Our starting design is a 121-residue nanobody, and its target is an L,D-transpeptidase from Candidatus Comchoanobacteraceae.

Target: MHSLKKNESCIFILGRIQELRLCHQGQILKYPISTAKRGYGEQHNSFKTPRGWHYVRAIIGKEQPINTFFKARRPSNLSQDISGRILWLCGLESHNHTPQQHSMLRYIYIHGTPRKFLKTPSSIGCINMYNQDIAALCQKIPRYCKVFIDGEE

Starting nanobody: EVQLVESGGGLVQPGGSLRLSCAASGRTFSDLDFGWFRQAPGKGRELVASITDDDGLTYYPDSVEGRFTISRDNAKRMVYLQMNSLRAEDTAVYYCAAGDADRPGGGFDYWGQGTQVTVSS

Folding the sequences together gives this model.
Amino acid sequence: MHSLKKNESCIFILGRIQELRLCHQGQILKYPISTAKRGYGEQHNSFKTPRGWHYVRAIIGKEQPINTFFKARRPSNLSQDISGRILWLCGLESHNHTPQQHSMLRYIYIHGTPRKFLKTPSSIGCINMYNQDIAALCQKIPRYCKVFIDGEE
Amino acid sequence: EVQLVESGGGLVQPGGSLRLSCAASGRTFSDLDFGWFRQAPGKGRELVASITDDDGLTYYPDSVEGRFTISRDNAKRMVYLQMNSLRAEDTAVYYCAAGDADRPGGGFDYWGQGTQVTVSS
């Protein structure tokens, strides 16, 4: 775990246990998640969750009701797997920031979902959260919050 | 399907400026995110700018930050790269690329043919 400055907020994705931990103001908040069914990897079109350091480059949907569906990052009246909020990740390391391994260009999100995943890997690359959990997360994280994805096989 | 055609490459002196254009045809332009990539001889492609389909959120790596500006004109179905303060290391083939924001788990799958930019005294 990288060191944190006093009062710094940071998100840790613990792939082995399908848990997101927010370190915030000296406390640790824990949320169930679902990462990729195919496991962890950085390659374009692998459908795997990329590893390593990232940051939240954009938060989409903060102004919307917590169960809002999204299509192409815009609110939708039709049911979608992506809902709640979208945290769009950008990689900070060479293995997740180069063109064929670029988390941002792969549309890797932490996002809400109406689907009950029961802490089981089931996505095609993104990190899924329940809508109420990601809404709570978004109220606490700073702009450009750092995210570490520990994919431990 | 999406077709991308770049133009505006050429020879320019160090410190000069050049504007690249990318015409997009095919599916709905507003659902696409766009990026400019470059590839110097013997090197891999690298991203130099991207812009989203919605609020025009941009991204630039440190190597071009402050010198390059990406923009889009949805009405004209055009994407632009303004390159200022050009340096010899900016010499490369520049590619316009697009990603379908409507395909979760997808990526930047559409590519143009490329246009050569040469920065030389």

Numbering runs sequentially along each chain, with no antibody scheme. The binder's Asp31, Asp33, Asp53 and Asp102 form salt bridges with a basic target loop carrying Lys71, Arg73 and Arg74. The binder's Phe37, Leu47 and Phe108 gather around target Leu105, while CDR3 reaches target His44 and Tyr107.

All structures here are predicted, and each effect comes from comparing modelled interfaces, with nothing measured. Every variant makes one swap in the incumbent, the best design so far.

## Variant 1: G99D

Problem: In CDR3, the binder's Gly99 hydrogen-bonds through its backbone to target Tyr107. Is binding gained or reduced with G99D?

Solution: Predicted binding is greatly reduced, and the variant cannot be placed reliably. This close backbone approach may leave little room for a side chain.

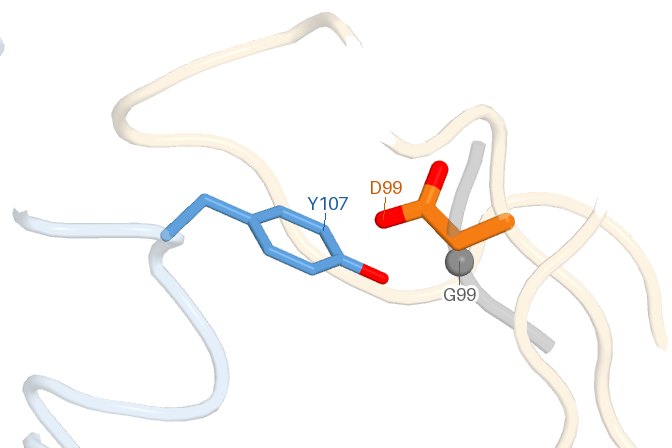
G99D beside target Tyr107, with the old side chain gray, the new one orange and target residues blue. The close-ups each come from a single predicted structure, whose polar contacts are dashed; the description keeps to bonds found in a majority of the models.

## Variant 2: D102W

Problem: The binder's Asp102 touches target Ala72 and forms a salt bridge with Lys71. How does D102W affect recognition?

Solution: Predicted recognition suffers badly, and no dependable pose emerges. Tryptophan removes the charge that pairs with Lys71, and its bulk may add to the trouble.

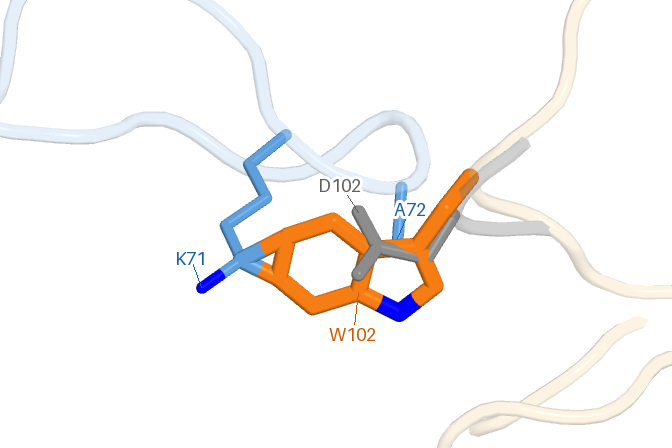
D102W with target Lys71 and Ala72.

## Variant 3: D33W

Problem: In CDR1, Asp33 pairs with target Arg73 and both touches and hydrogen-bonds to Tyr107. Does D33W make the binder less sticky?

Solution: Yes, far less sticky in the prediction, with its placement uncertain. A large neutral ring probably cannot replace a compact carboxylate serving two partners.

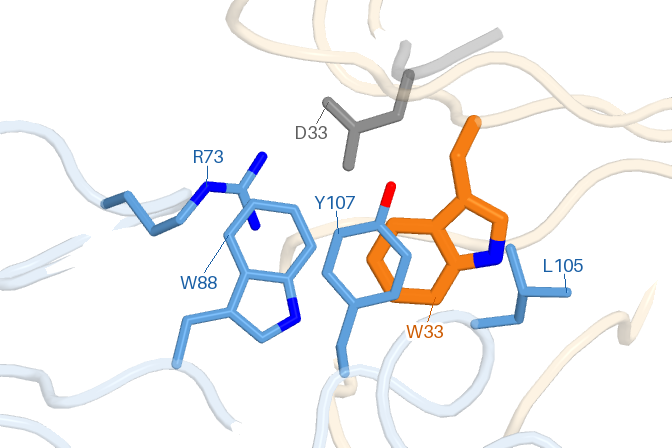
D33W among target Arg73, Trp88, Leu105 and Tyr107.

## Variant 4: A101P

Problem: The binder's Ala101 rests against target Ala72. Does A101P undermine what the incumbent does well?

Solution: No, it builds on it, improving predicted binding, and this variant becomes the incumbent. Pro101 touches both Ala72 and Arg73, and the binder's Asp102 gains a hydrogen bond to the Ala72 backbone. Proline may hold CDR3 in a shape that suits this loop.

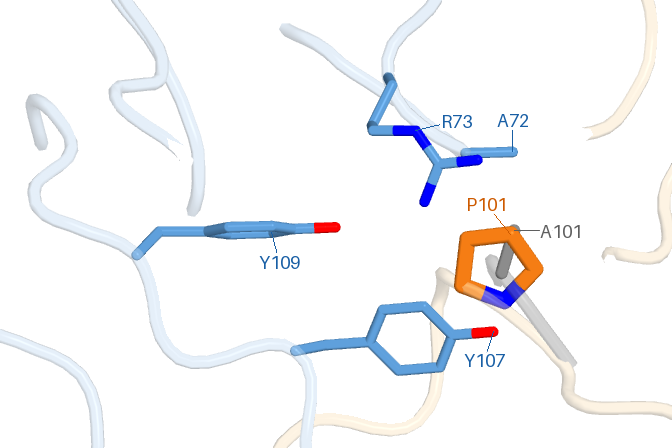
A101P with target Ala72, Arg73, Tyr107 and Tyr109.

## Variant 5: G106R

Problem: The binder's Gly106 makes a backbone hydrogen bond to target His44. Does G106R bring a gain or a reduction in binding?

Solution: A predicted reduction. Arginine keeps that bond and reaches target Phe47, but amid shifting contacts the binder's Asp109 loses its bond to His44, and Asp102 leaves Ala72. The loop may depend on glycine's flexibility.

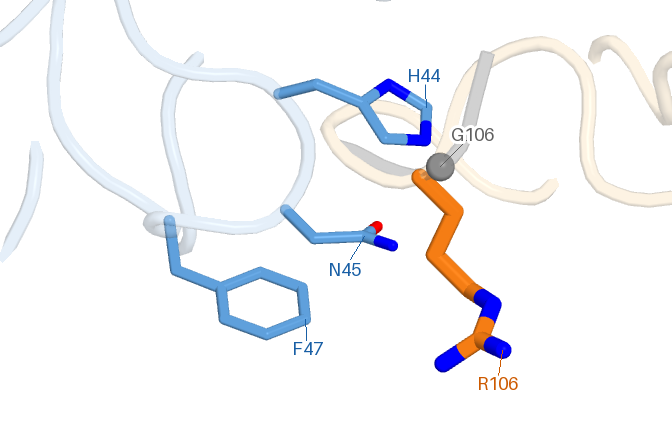
G106R with target His44, Asn45 and Phe47.

## Variant 6: G105A

Problem: The binder's Gly105 only grazes target His44, Asn45, Phe47 and Arg106. What does G105A do to recognition?

Solution: Recognition suffers in the model, although the new methyl group meets Phe47. The contacts do not explain the loss; perhaps alanine restricts the loop's turn.

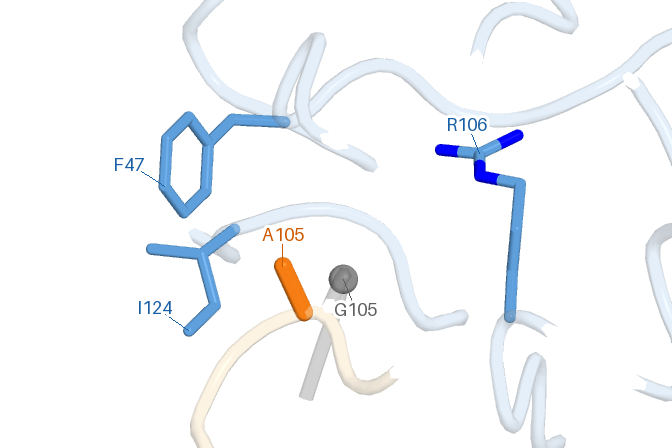
G105A with target Phe47, Arg106 and Ile124.

## Variant 7: G106S

Problem: Return to Gly106 and its backbone bond to target His44. Is the binder less sticky with G106S?

Solution: Yes, it is predicted to be much less sticky, and finds no convincing position. Small serine fares worse than arginine, so bulk alone is no explanation. Both may disturb a backbone shape that glycine permits.

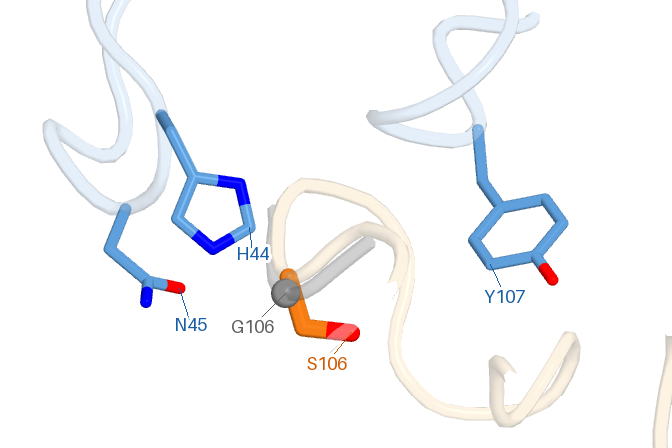
G106S with target His44, Asn45 and Tyr107.

## Variant 8: T52S

Problem: In the incumbent's CDR2, Thr52 lies against target Arg73 and Trp88. Does T52S undermine this fit?

Solution: Yes, predicted binding weakens. Serine keeps Trp88 but loses Arg73, while the binder's Asp54 and Asp102 part from target Arg74 and Ala72, respectively. Threonine's methyl group probably helps seat the binder against the basic loop.

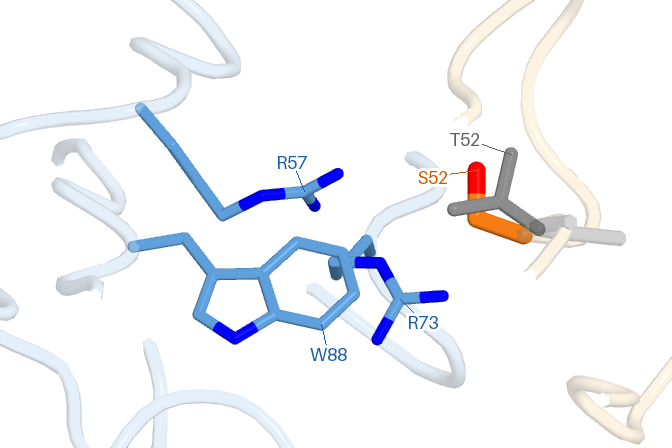
T52S with target Arg57, Arg73 and Trp88.

## Variant 9: D33K

Problem: The binder's Asp33 engages target Arg73 and Tyr107. Is binding gained or reduced with D33K?

Solution: Sharply reduced, by prediction, leaving no trustworthy pose. As with tryptophan, the salt bridge becomes impossible, and lysine's positive charge probably repels Arg73 too.

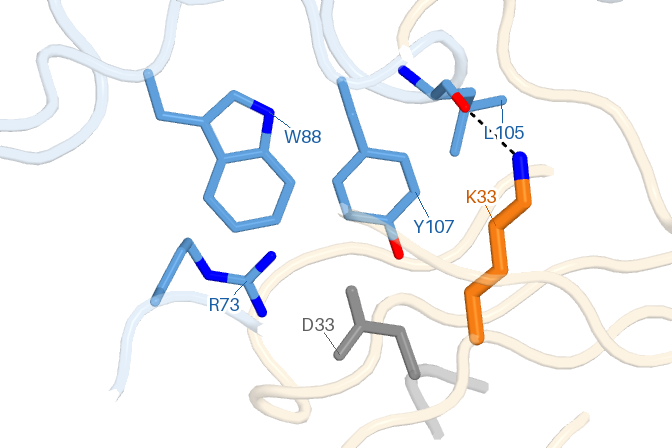
D33K among target Arg73, Trp88, Leu105 and Tyr107.

## Variant 10: D33P

Problem: Consider the same Asp33, with its links to target Arg73 and Tyr107. How is recognition affected by D33P?

Solution: Modelled recognition suffers, though less than with tryptophan or lysine. Proline still touches Tyr107 but loses both polar links. The binder shifts, drawing Phe37 and Leu47 off target Leu105 and bringing its Arg27 near the like-charged target Lys71. Every replacement tried suggests that the carboxylate anchors the pose.

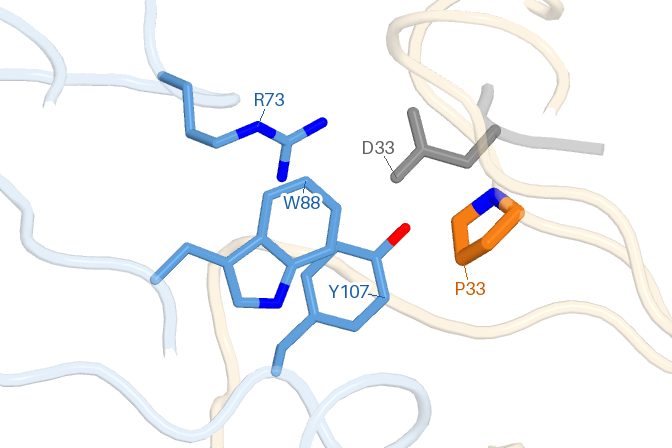
D33P with target Arg73, Trp88 and Tyr107.

## Variant 11: G107E

Problem: The binder's Gly107 brushes target His44, Leu105, Arg106 and Tyr107. Does stickiness fall with G107E?

Solution: Yes, predicted stickiness falls steeply, and the modelled arrangement is unreliable. Glutamate may crowd this spot or distort the loop, even with a target arginine nearby.

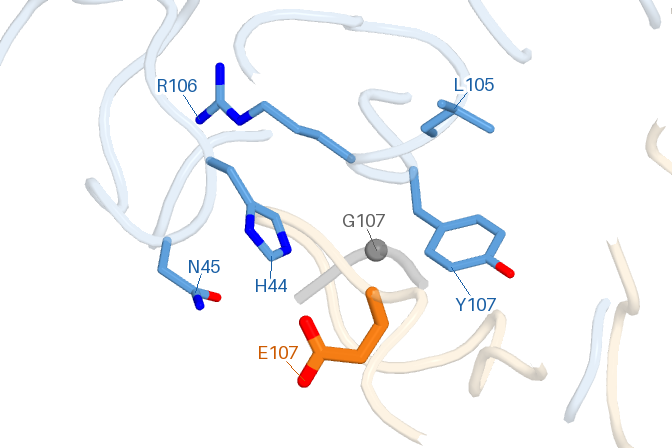
G107E among target His44, Asn45, Leu105, Arg106 and Tyr107.

## Variant 12: Y59F

Problem: The binder's Tyr59 nestles against target Cys90 and Met104 and hydrogen-bonds to His97. Does Y59F undermine the incumbent?

Solution: Yes, the predicted interface is poorer. Phenylalanine keeps only Met104, and the binder's Asp54 and Asp102 lose contacts with the basic loop. The hydroxyl's bond to His97 likely holds the ring in place.

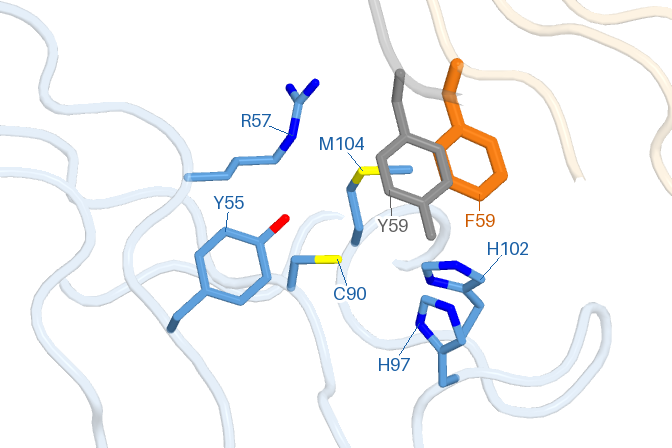
Y59F with target Tyr55, Arg57, Cys90, His97, His102 and Met104.

## Variant 13: D53H

Problem: In CDR2, Asp53 forms salt bridges with target Arg73 and Arg74. Do we gain or lose binding with D53H?

Solution: We gain predicted binding, and D53H joins A101P in the incumbent. Histidine lies against Ala72 and Arg74 and hydrogen-bonds to the Ala72 backbone, while the binder's Asp54 now touches Arg73. With other aspartates nearby, a close fit may be worth more here than another charge.

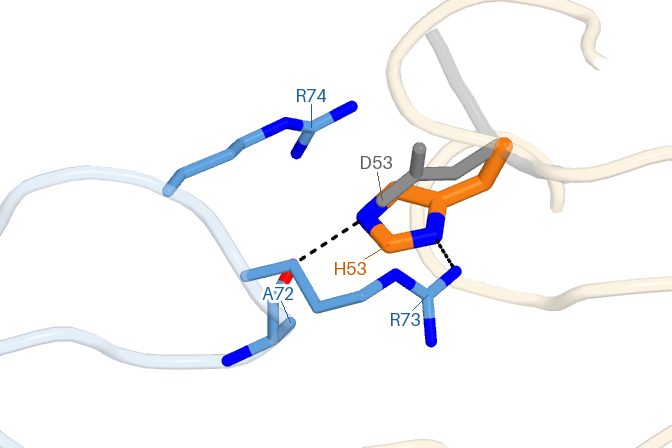
D53H with target Ala72, Arg73 and Arg74.

## Variant 14: P104S

Problem: The binder's Pro104 makes only glancing contact with target Phe47 and Ile124. What is the effect of P104S on recognition?

Solution: Predicted recognition suffers greatly. Serine bonds to the backbone of target Tyr107, and other hydrogen bonds appear, but the binder's Pro101 loses its contact with Tyr107. Pro104 probably matters for shaping CDR3.

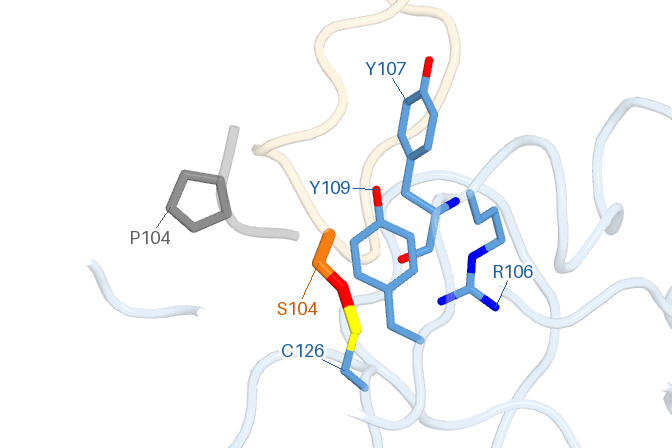
P104S with target Arg106, Tyr107, Tyr109 and Cys126, the old binder overlaid on the new pose.

## Variant 15: Y59M

Problem: The binder's Tyr59 touches target Cys90, His97 and Met104, hydrogen-bonding to the histidine. Is the Y59M variant less sticky?

Solution: Yes, much less, according to the model. Methionine touches Met104 and His102 but loses Cys90 and His97, and the binder's Pro101 leaves target Tyr107. Since phenylalanine costs less, both ring and hydroxyl seem to contribute.

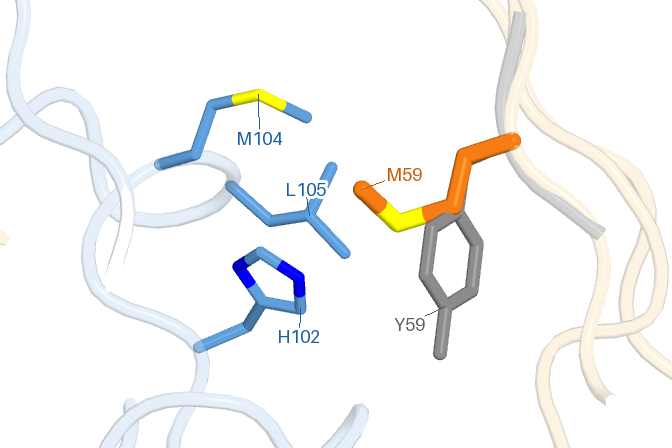
Y59M with target His102, Met104 and Leu105, the old binder superimposed on the new pose.

## Variant 16: G99Y

Problem: The binder's Gly99 still has its backbone bond to target Tyr107. Does G99Y undermine the incumbent's strengths?

Solution: Yes, severely, in the prediction. Tyrosine touches target Leu105 and Tyr107, but the backbone bond disappears, as does the bond from the binder's Asp109 to target His44. Together with the aspartate result, this suggests that a side chain here obstructs the close approach.

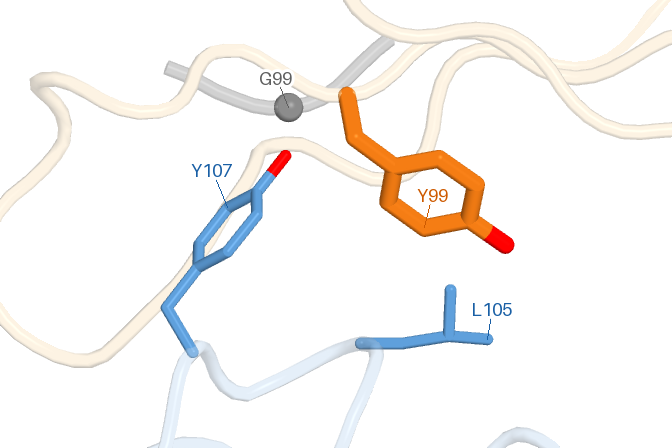
G99Y with target Leu105 and Tyr107.

## Variant 17: L57F

Problem: In CDR2, Leu57 leans on target Arg57. Is binding gained or reduced with L57F?

Solution: Computed binding is greatly reduced. The ring scarcely reaches Arg57, and despite new contacts elsewhere, the binder's Phe37, Asp54 and Pro101 lose target Leu105, Arg73 and Tyr107, respectively. The larger, stiffer side chain may unsettle the whole fit.

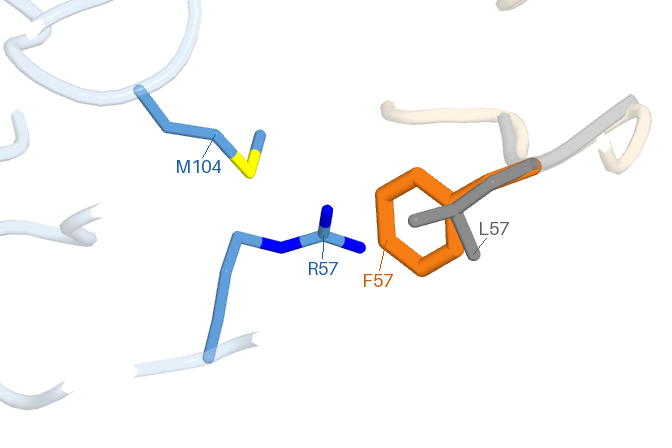
L57F with target Arg57 and Met104, the old binder laid over the new pose.

## Variant 18: S50T

Problem: The binder's Ser50 just skims target Met104. How does recognition respond to S50T?

Solution: Predicted recognition improves, and the swap is kept. Threonine lightly touches both Met104 and Leu105. Its methyl group may fill a little space there, though such faint contacts are only a partial explanation.

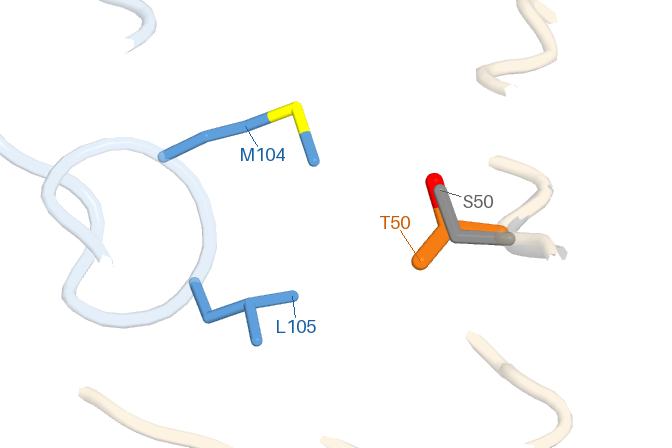
S50T with target Met104 and Leu105.

## What the target wants

The best design carries A101P, D53H and S50T. Its interface is confidently modelled, and its predicted binding is far better than the starting design's.

Final nanobody: EVQLVESGGGLVQPGGSLRLSCAASGRTFSDLDFGWFRQAPGKGRELVATITHDDGLTYYPDSVEGRFTISRDNAKRMVYLQMNSLRAEDTAVYYCAAGDPDRPGGGFDYWGQGTQVTVSS

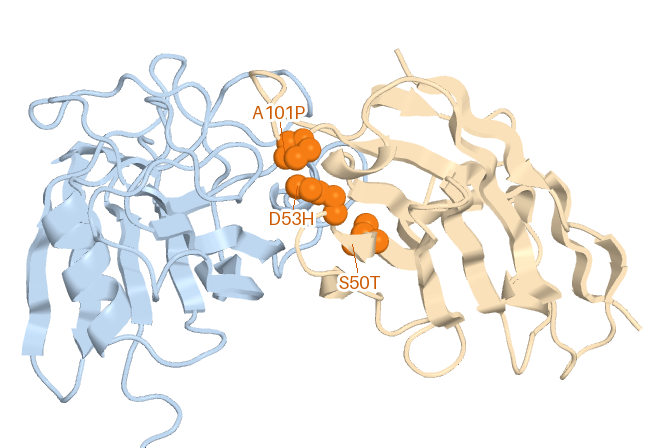
The final complex, with the target pale blue, the binder pale orange and the changed side chains as orange spheres.

Along the target's basic loop, the predictions favor aspartates at binder positions 33 and 102, facing Arg73 and Lys71. The binder's Asp31 and Asp54 also form salt bridges, though neither is tested. Beside these charges, closely fitting His53 and Pro101 are preferred against target Ala72.

Around target Met104 and Leu105, the modelled interface rests on the binder's untested Phe37, Leu47 and Phe108, and favors threonine at 50 and tyrosine at 59, whose hydroxyl reaches target His97. Binder Thr52 suits target Trp88 and Arg73, and binder Leu57 suits target Arg57.

The predictions argue against removing the charge at binder position 33 or 102, putting phenylalanine at 57, or replacing Pro104 or the glycines at 99, 105, 106 and 107. In that stretch of CDR3, preserving the loop's shape appears to matter more than adding contacts.